# Designing a minibinder against a DUF1844 protein

The target is a DUF1844 domain-containing protein from an Acidobacteriota bacterium.

Target sequence: MDTQDQNGISFASFVLSLATTTAVHFGDIPDPNTGKRGEPDLAAAGHIIELIAMLQEKTRGNLSSPEEKLLDDLLYELRLRFVQAQQGDRRIVEP

Starting binder: MSKKEKLKEFVENIREAPPSLLVIALPPEARKMFFRNNNMDEEELKDDPAYKELKKYIEMGREAFKEFLRRRGYSEEDVERLAKVVQ

The two are predicted to dock like this:
């Protein structure tokens, strides 16, 4: 029996919210509370990436295939950004 | 410090973000947090130019998220299902 929980937090939206917080800590987007970009805080960004990794472990076997893939794809992307941010190169290579 | 000025500033900072980050910058939870923390009522602001621009960025973010998923091989059914999450 699947749950028709339209009032609850979906797993995908929760993971995306954690990614938002990580990007705020990178200094790449504004903090929704202040409307301003802060200084990069890579320790905080790394901590949230670790929380997402723990979430992946705790949910093993309990996610749909697209949910599992989304979590894996987001972790990969955030980890790449973390490495680039450590090098001080946050070059946005886009048109 | 007016509500309209705060909205305009928020939208200006989002405008500077690359399109690929819009899905991360504008998820429903972050939007709700911003409006709640600033005592903003969307019905009061729905005709404001900055609010209209924000709505365009929300739509762009949804499309960017779909593209992110398509590039990674998600089925069209899963793309549409997951994209509802960022409405």
């Amino acid at each position: 029996m699947d749950t028709q929980d339209q009032n609850g937090i979906s797993f995908a939206s929760f993971v995306l919210s954690l990614a938002t917080t990580t990007a705020v800590h990178f200094g790449d987007i504004p903090d929704p509370n202040t409307g301003k970009r802060g200084e990069p805080d890579l320790a905080a960004a790394g901590h949230i990436i670790e929380l997402i990794a723990m979430l992946q472990e705790k949910t093993r076997g309990n996610l749909s295939s697209p949910e599992e893939k989304l979590l894996d794809d987001l972790l990969y992307e955030l980890r790449l950004r973390f490495v680039q941010a450590q090098q001080g190169d946050r070059r946005i290579v886009e048109p | 410090m007016s509500k309209k000025e705060k909205l305009k500033e928020f939208v200006e900072n989002i405008r500077e973000a690359p399109p690929s980050l819009l899905v991360i910058a504008l998820p429903p939870e972050a939007r709700k947090m911003f409006f709640r923390n600033n005592n903003m009522d969307e019905e009061e602001l729905k005709d404001d130019p900055a609010y209209k621009e924000l709505k365009k960025y929300i739509e762009m973010g949804r499309e960017a998220f779909k593209e992110f998923l398509r590039r990674r091989g998600y089925s069209e059914e899963d793309v549409e299902r997951l994209a509802k999450v960022v409405q």

All structures and binding effects here are computational predictions, not experimental measurements.

## Step 1: Glu29Leu and Arg81Ala

If Glu29Leu and Arg81Ala are applied to the starting binder, predicted binding goes up. In the binder's second helix, Glu29 has no steady contact, whereas Leu29 packs against target Leu16, a natural hydrophobic partner. Position 81 makes no lasting contact either way, and binder Asn38 gains a hydrogen bond to the backbone of target Pro32. The leucine is a plausible cause, but neither mutation is tested alone. Both carry forward into the reference, the best design so far.

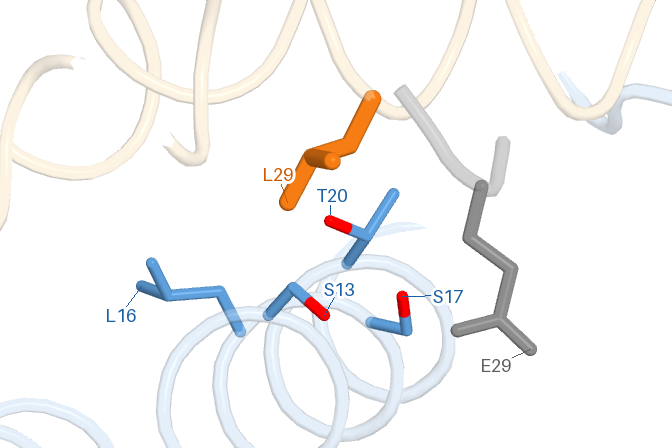
Glu29Leu near target Leu16 and Thr20, with the old binder overlaid on the new pose: old side chain gray, new one orange, target residues blue. Here and below, any dashes link polar atoms that lie close in one sampled model; the text goes by what most predictions agree on, which may be fewer bonds.

## Step 2: Leu69Val

Leu69Val renders the binder much less potent in the prediction. Leu69, in the fourth helix, only grazes target Leu70, and the shorter valine has no steady contact. So small a loss hardly explains the drop, though valine may also suit the helix less well.

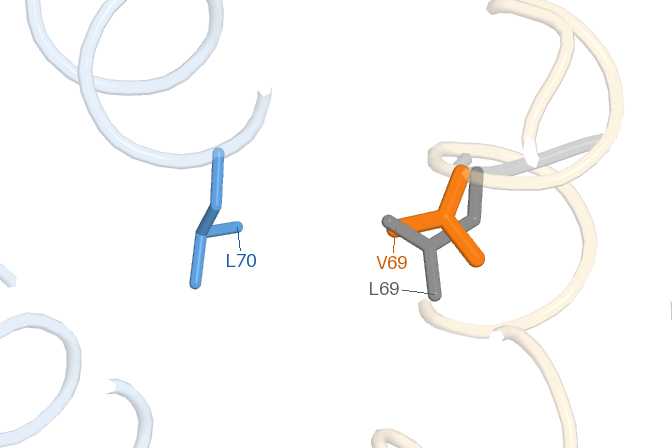
Leu69Val beside target Leu70.

## Step 3: Tyr74Phe

Predicted affinity following Tyr74Phe turns out lower. From a binder loop, Tyr74 hydrogen-bonds to target Asp73 and the backbone of Lys69 and Leu70. Phenylalanine still packs against this patch but makes none of those bonds, suggesting that the hydroxyl matters.

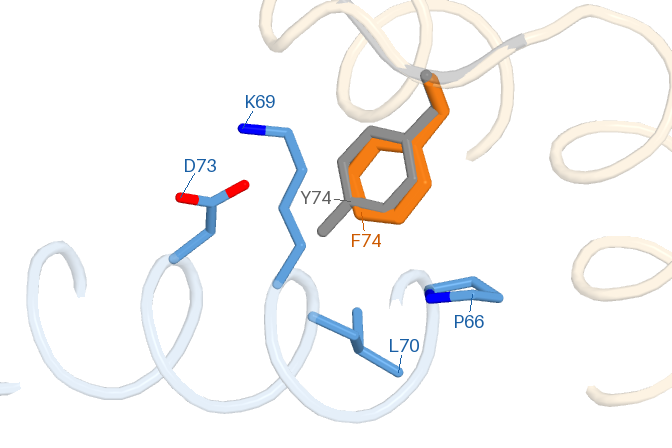
Tyr74Phe among target Pro66, Lys69, Leu70 and Asp73.

## Step 4: Phe10Leu

With Phe10Leu, modelled binding falls sharply. Phe10, in the first helix, lies against target Pro30 and Gly35, while leucine keeps only Gly35. Binder Glu16 and Asn38 also lose hydrogen bonds to the same target loop. Aromatic rings stack well on proline, which may help seat the loop.

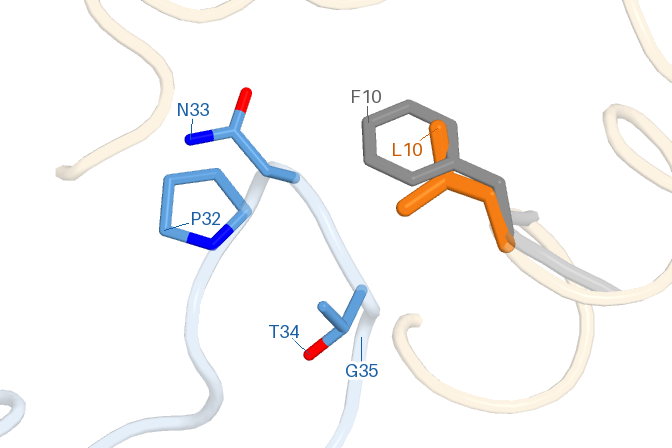
Phe10Leu near target Pro32 and Gly35, with the old binder overlaid on the new pose.

## Step 5: Arg72Lys

Arg72Lys makes the binder more potent in the model. At this fourth-helix position, lysine preserves arginine's backbone hydrogen bond to target Lys69, its packing on Asp73 and its salt bridge with Glu77. It also packs against Glu77, so the slimmer cation may fit this acidic patch better. The reference now includes Lys72.

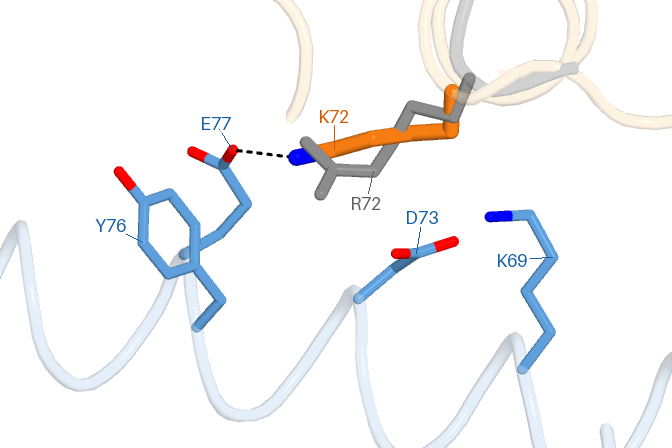
Arg72Lys facing target Lys69, Asp73 and Glu77.

## Step 6: Phe34Thr

Computed affinity after Phe34Thr is far lower. Phe34, in the second helix, rests on target Pro32 and Gly35, but the small, polar threonine has no stable contact. The binder shifts, and its Phe10 and Asn13 lose contacts with that loop. The large ring probably helps hold the pose.

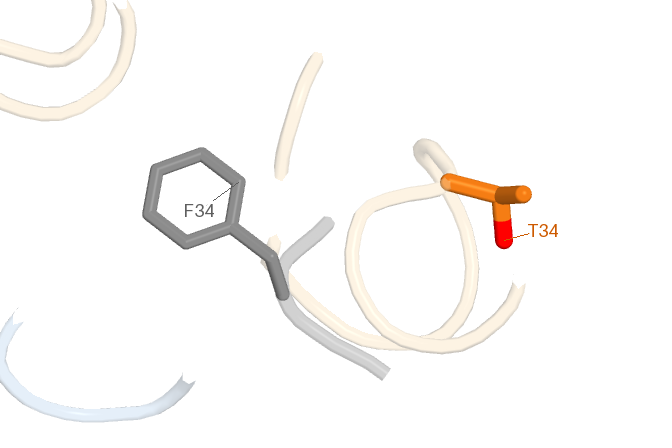
Phe34Thr, with the old binder overlaid on the new pose and no target residue close enough to draw.

## Step 7: Asn37Gln

If the binder takes Asn37Gln, predicted binding goes down. Asn37, also in the second helix, hydrogen-bonds to target Asn33. Glutamine packs against Pro32 instead, as though its extra methylene puts the amide out of position.

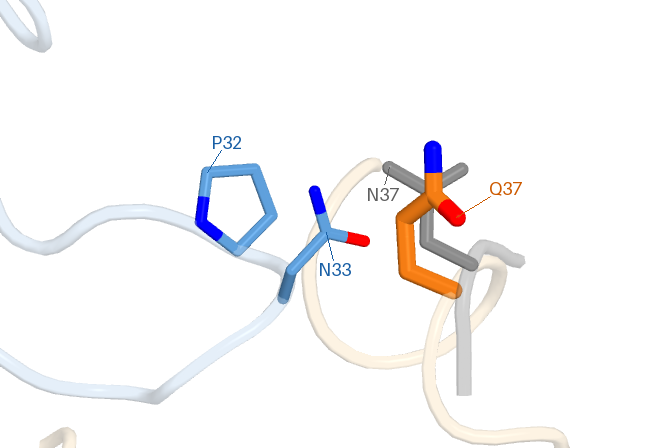
Asn37Gln beside target Pro32 and Asn33.

## Step 8: Ala30Gly

Ala30Gly leaves the binder far less potent in the prediction. The methyl of Ala30 packs against target Ile29, whereas glycine merely brushes Pro32. The pose moves, and binder Val23 and Asn13 lose contacts. Removing the methyl likely costs both a snug fit and stability in the second helix.

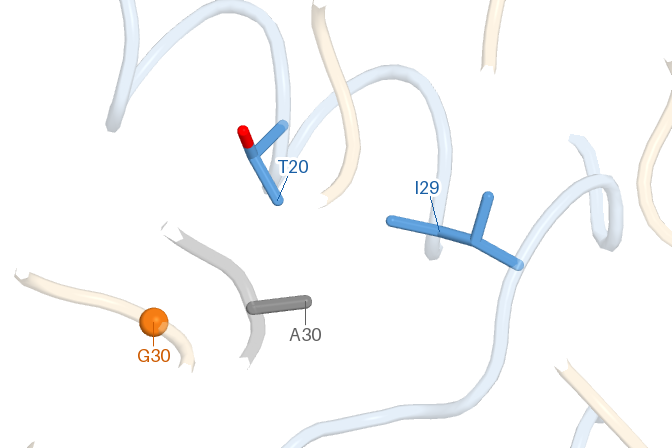
Ala30Gly near target Thr20 and Ile29.

## Step 9: Met33Val

Modelled affinity following Met33Val comes out much lower. From the second helix, Met33 reaches both Thr20 in a target helix and Pro32 in the target loop. Valine keeps only Pro32, and binder Asn13 and Glu16 lose hydrogen bonds to target Arg37. Spanning the two surfaces seems to take a long, flexible side chain.

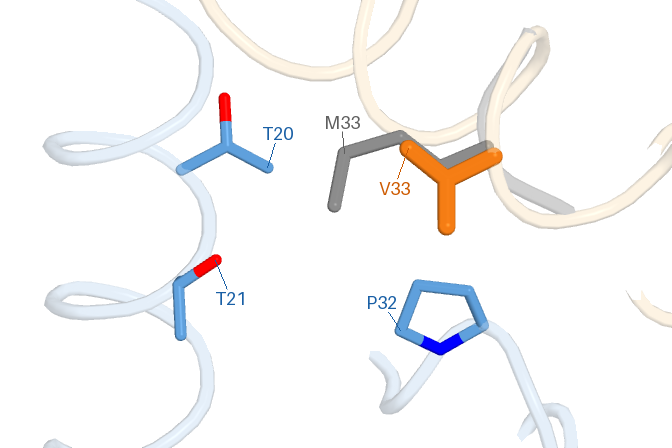
Met33Val near target Thr20, Thr21 and Pro32.

## Step 10: Glu16Leu and Asp78Asn

When Glu16Leu and Asp78Asn are applied together, predicted binding drops. The backbone of Glu16, in a binder loop, hydrogen-bonds to target Arg37, which Leu16 only skims. Position 78, in the fifth helix, packs on target Pro66 with either side chain. Each mutation removes a negative charge, and their effects cannot be separated.

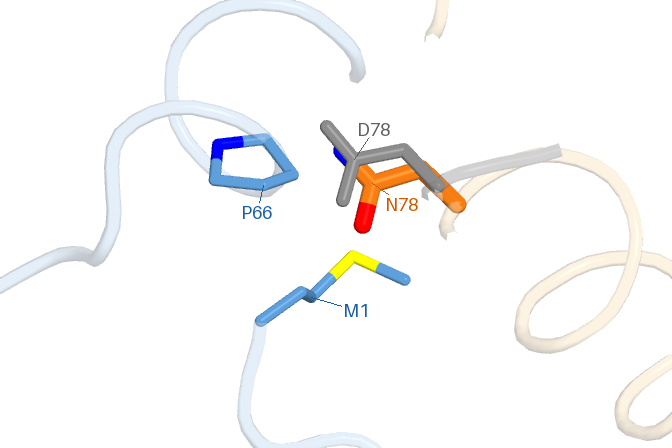
Asp78Asn near target Met1 and Pro66.

## Step 11: Asn38Gln

Asn38Gln renders the binder much weaker in the model. Both amides hydrogen-bond from the second helix to the backbone of target Pro32, so the local contact doesn't explain the result. Binder Asn13, however, loses its hold on target Lys36 and Arg37. Perhaps the longer side chain keeps its bond by displacing the loop.

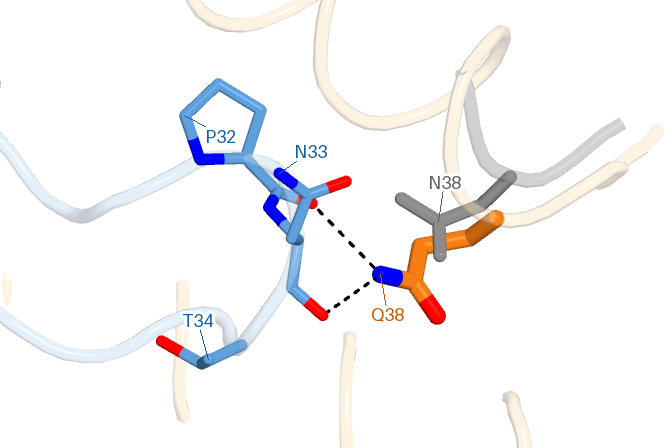
Asn38Gln beside target Pro32, Asn33 and Thr34.

## Step 12: Ala30Ser

Predicted affinity with Ala30Ser is lower, though the drop is smaller than with glycine. Serine trades alanine's packing on target Ile29 for glancing contacts with Thr20, Ile29 and Pro32. Both substitutions suggest that this spot prefers a small, nonpolar side chain.

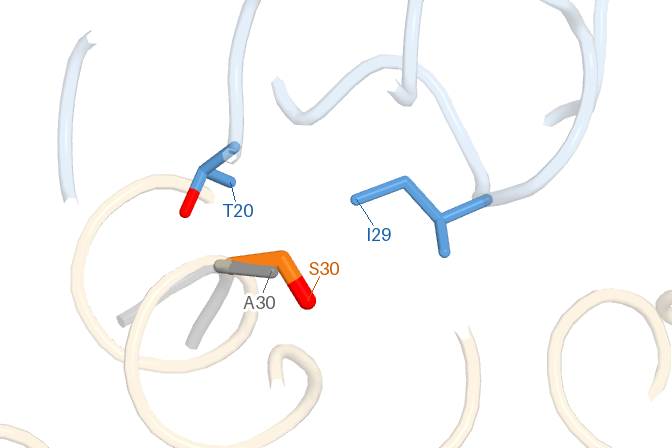
Ala30Ser near target Thr20 and Ile29.

## Step 13: Leu45Phe and Lys72Arg

If Leu45Phe and Lys72Arg are introduced, computed binding goes down steeply. Position 45, in the third helix, has no steady target contact before or after. Arg72 adds a salt bridge with target Asp73 but stops packing on Glu77, and binder Glu9 and Asn13 lose contacts with target Lys36. The result agrees with step 5, although phenylalanine could also be disturbing the binder's fold.

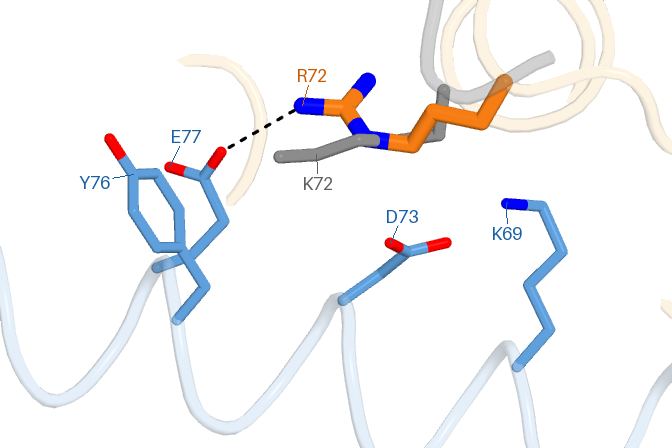
Lys72Arg facing target Lys69, Asp73 and Glu77.

## Step 14: Phe68Asp

Phe68Asp makes the binder far less potent in the prediction. Phe68, in the fourth helix, covers target Asp73, Leu74 and Glu77. Aspartate holds none of these contacts, and binder Phe65 comes away from target Leu16. Losing the ring and putting a negative charge near acidic residues probably both hurt.

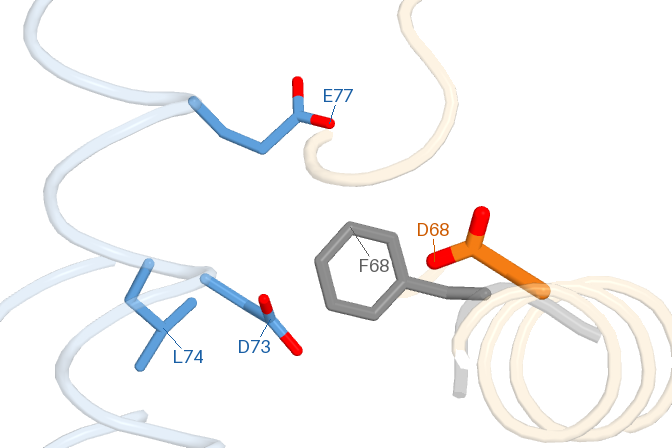
Phe68Asp opposite target Asp73, Leu74 and Glu77.

## Step 15: Pro27Leu

Modelled affinity following Pro27Leu turns out higher. Either residue makes only faint contact with target Ile29. Elsewhere, binder Leu22 gains packing on target Glu77, while Glu9, Asn13 and Leu26 lose interactions. The contacts offer no clear explanation, but replacing proline may let the second helix settle better. Leu27 joins the reference.

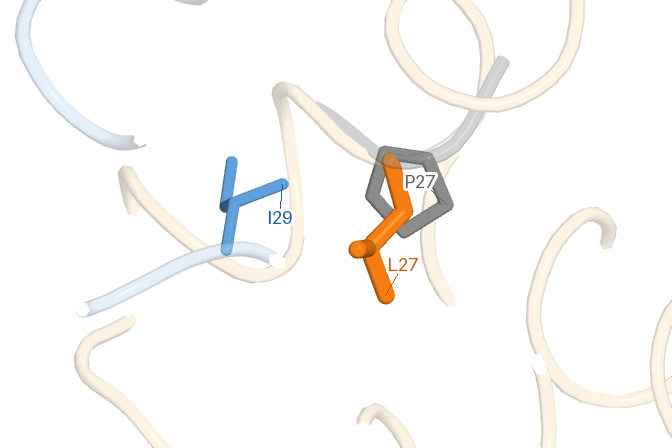
Pro27Leu near target Ile29.

## Step 16: Phe10Leu and Asn13Lys

With Phe10Leu and Asn13Lys together, predicted binding declines. This time Leu10 keeps phenylalanine's contacts with target Pro30 and Gly35. Asn13, a helical turn away, packs on target Pro30, Lys36 and Arg37 and hydrogen-bonds to the Gly35 backbone, whereas lysine retains only Pro30. A positive charge may sit poorly by that basic pair, but step 4 shows that Leu10 could share the blame.

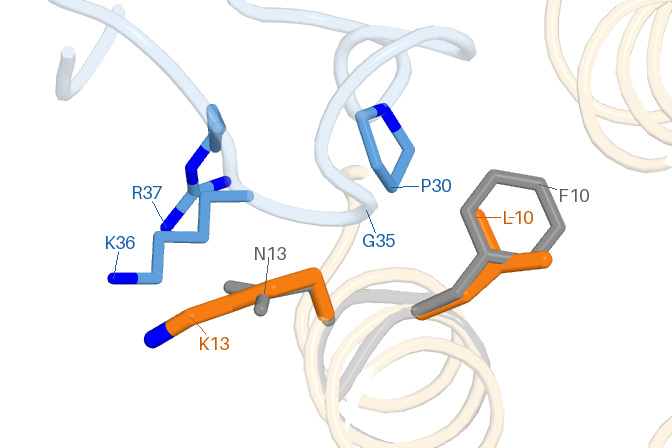
Phe10Leu and Asn13Lys beside target Pro30, Gly35, Lys36 and Arg37.

## Step 17: Glu9Thr

Glu9Thr renders the binder neither clearly more nor less potent in the model. Both side chains pack from the first helix against target Lys36, so the charge appears dispensable here. Binder Asn13 and Phe34 gain loop contacts without an evident benefit, and the reference keeps Glu9.

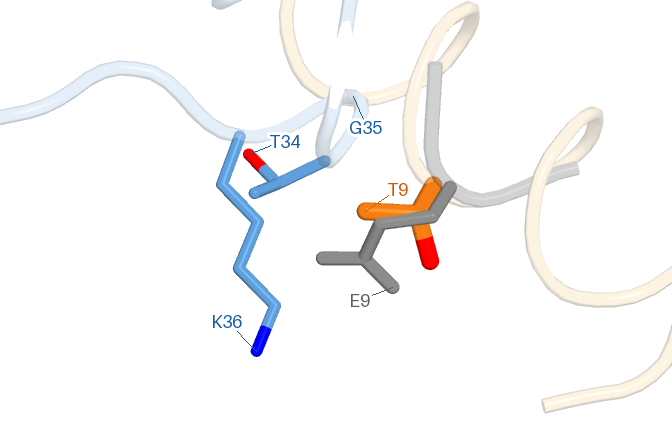
Glu9Thr near target Thr34, Gly35 and Lys36.

## The final design

The best design is the reference from step 15, carrying Pro27Leu, Glu29Leu, Arg72Lys and Arg81Ala. Its predicted binding is far better than the starting binder's, and its interface is modelled with confidence.

Final binder: MSKKEKLKEFVENIREAPPSLLVIALLPLARKMFFRNNNMDEEELKDDPAYKELKKYIEMGREAFKEFLRRKGYSEEDVEALAKVVQ

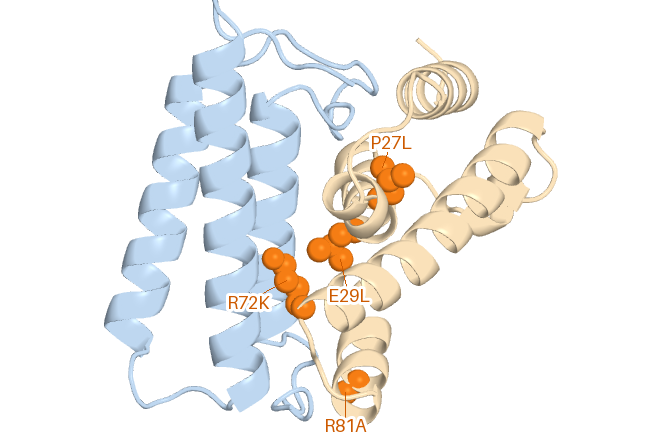
The final complex, with the target pale blue, the binder pale orange and the side chains that differ from the start as orange spheres.

## What this target wants

Along the target loop from Ile29 to Arg37, the predictions favor nonpolar packing edged with short amides. On the binder, that means aromatic rings at 10 and 34, a small alanine at 30 and a long methionine at 33. Asparagines at 37 and 38, and probably 13, suit the loop's hydrogen-bonding groups.

On the target's helices, the predictions favor Phe68 and Lys72 against the acidic patch around Asp73 and Glu77, with Tyr74 supplying a hydroxyl. Leu29 against target Leu16 looks useful, though it was never isolated. Leucine is also preferred at binder positions 27 and 69, despite little direct contact.

The changes to avoid, by these predictions, are shrinking the large hydrophobic side chains, lengthening the asparagines, putting glycine or serine at 30 and placing an acid at 68.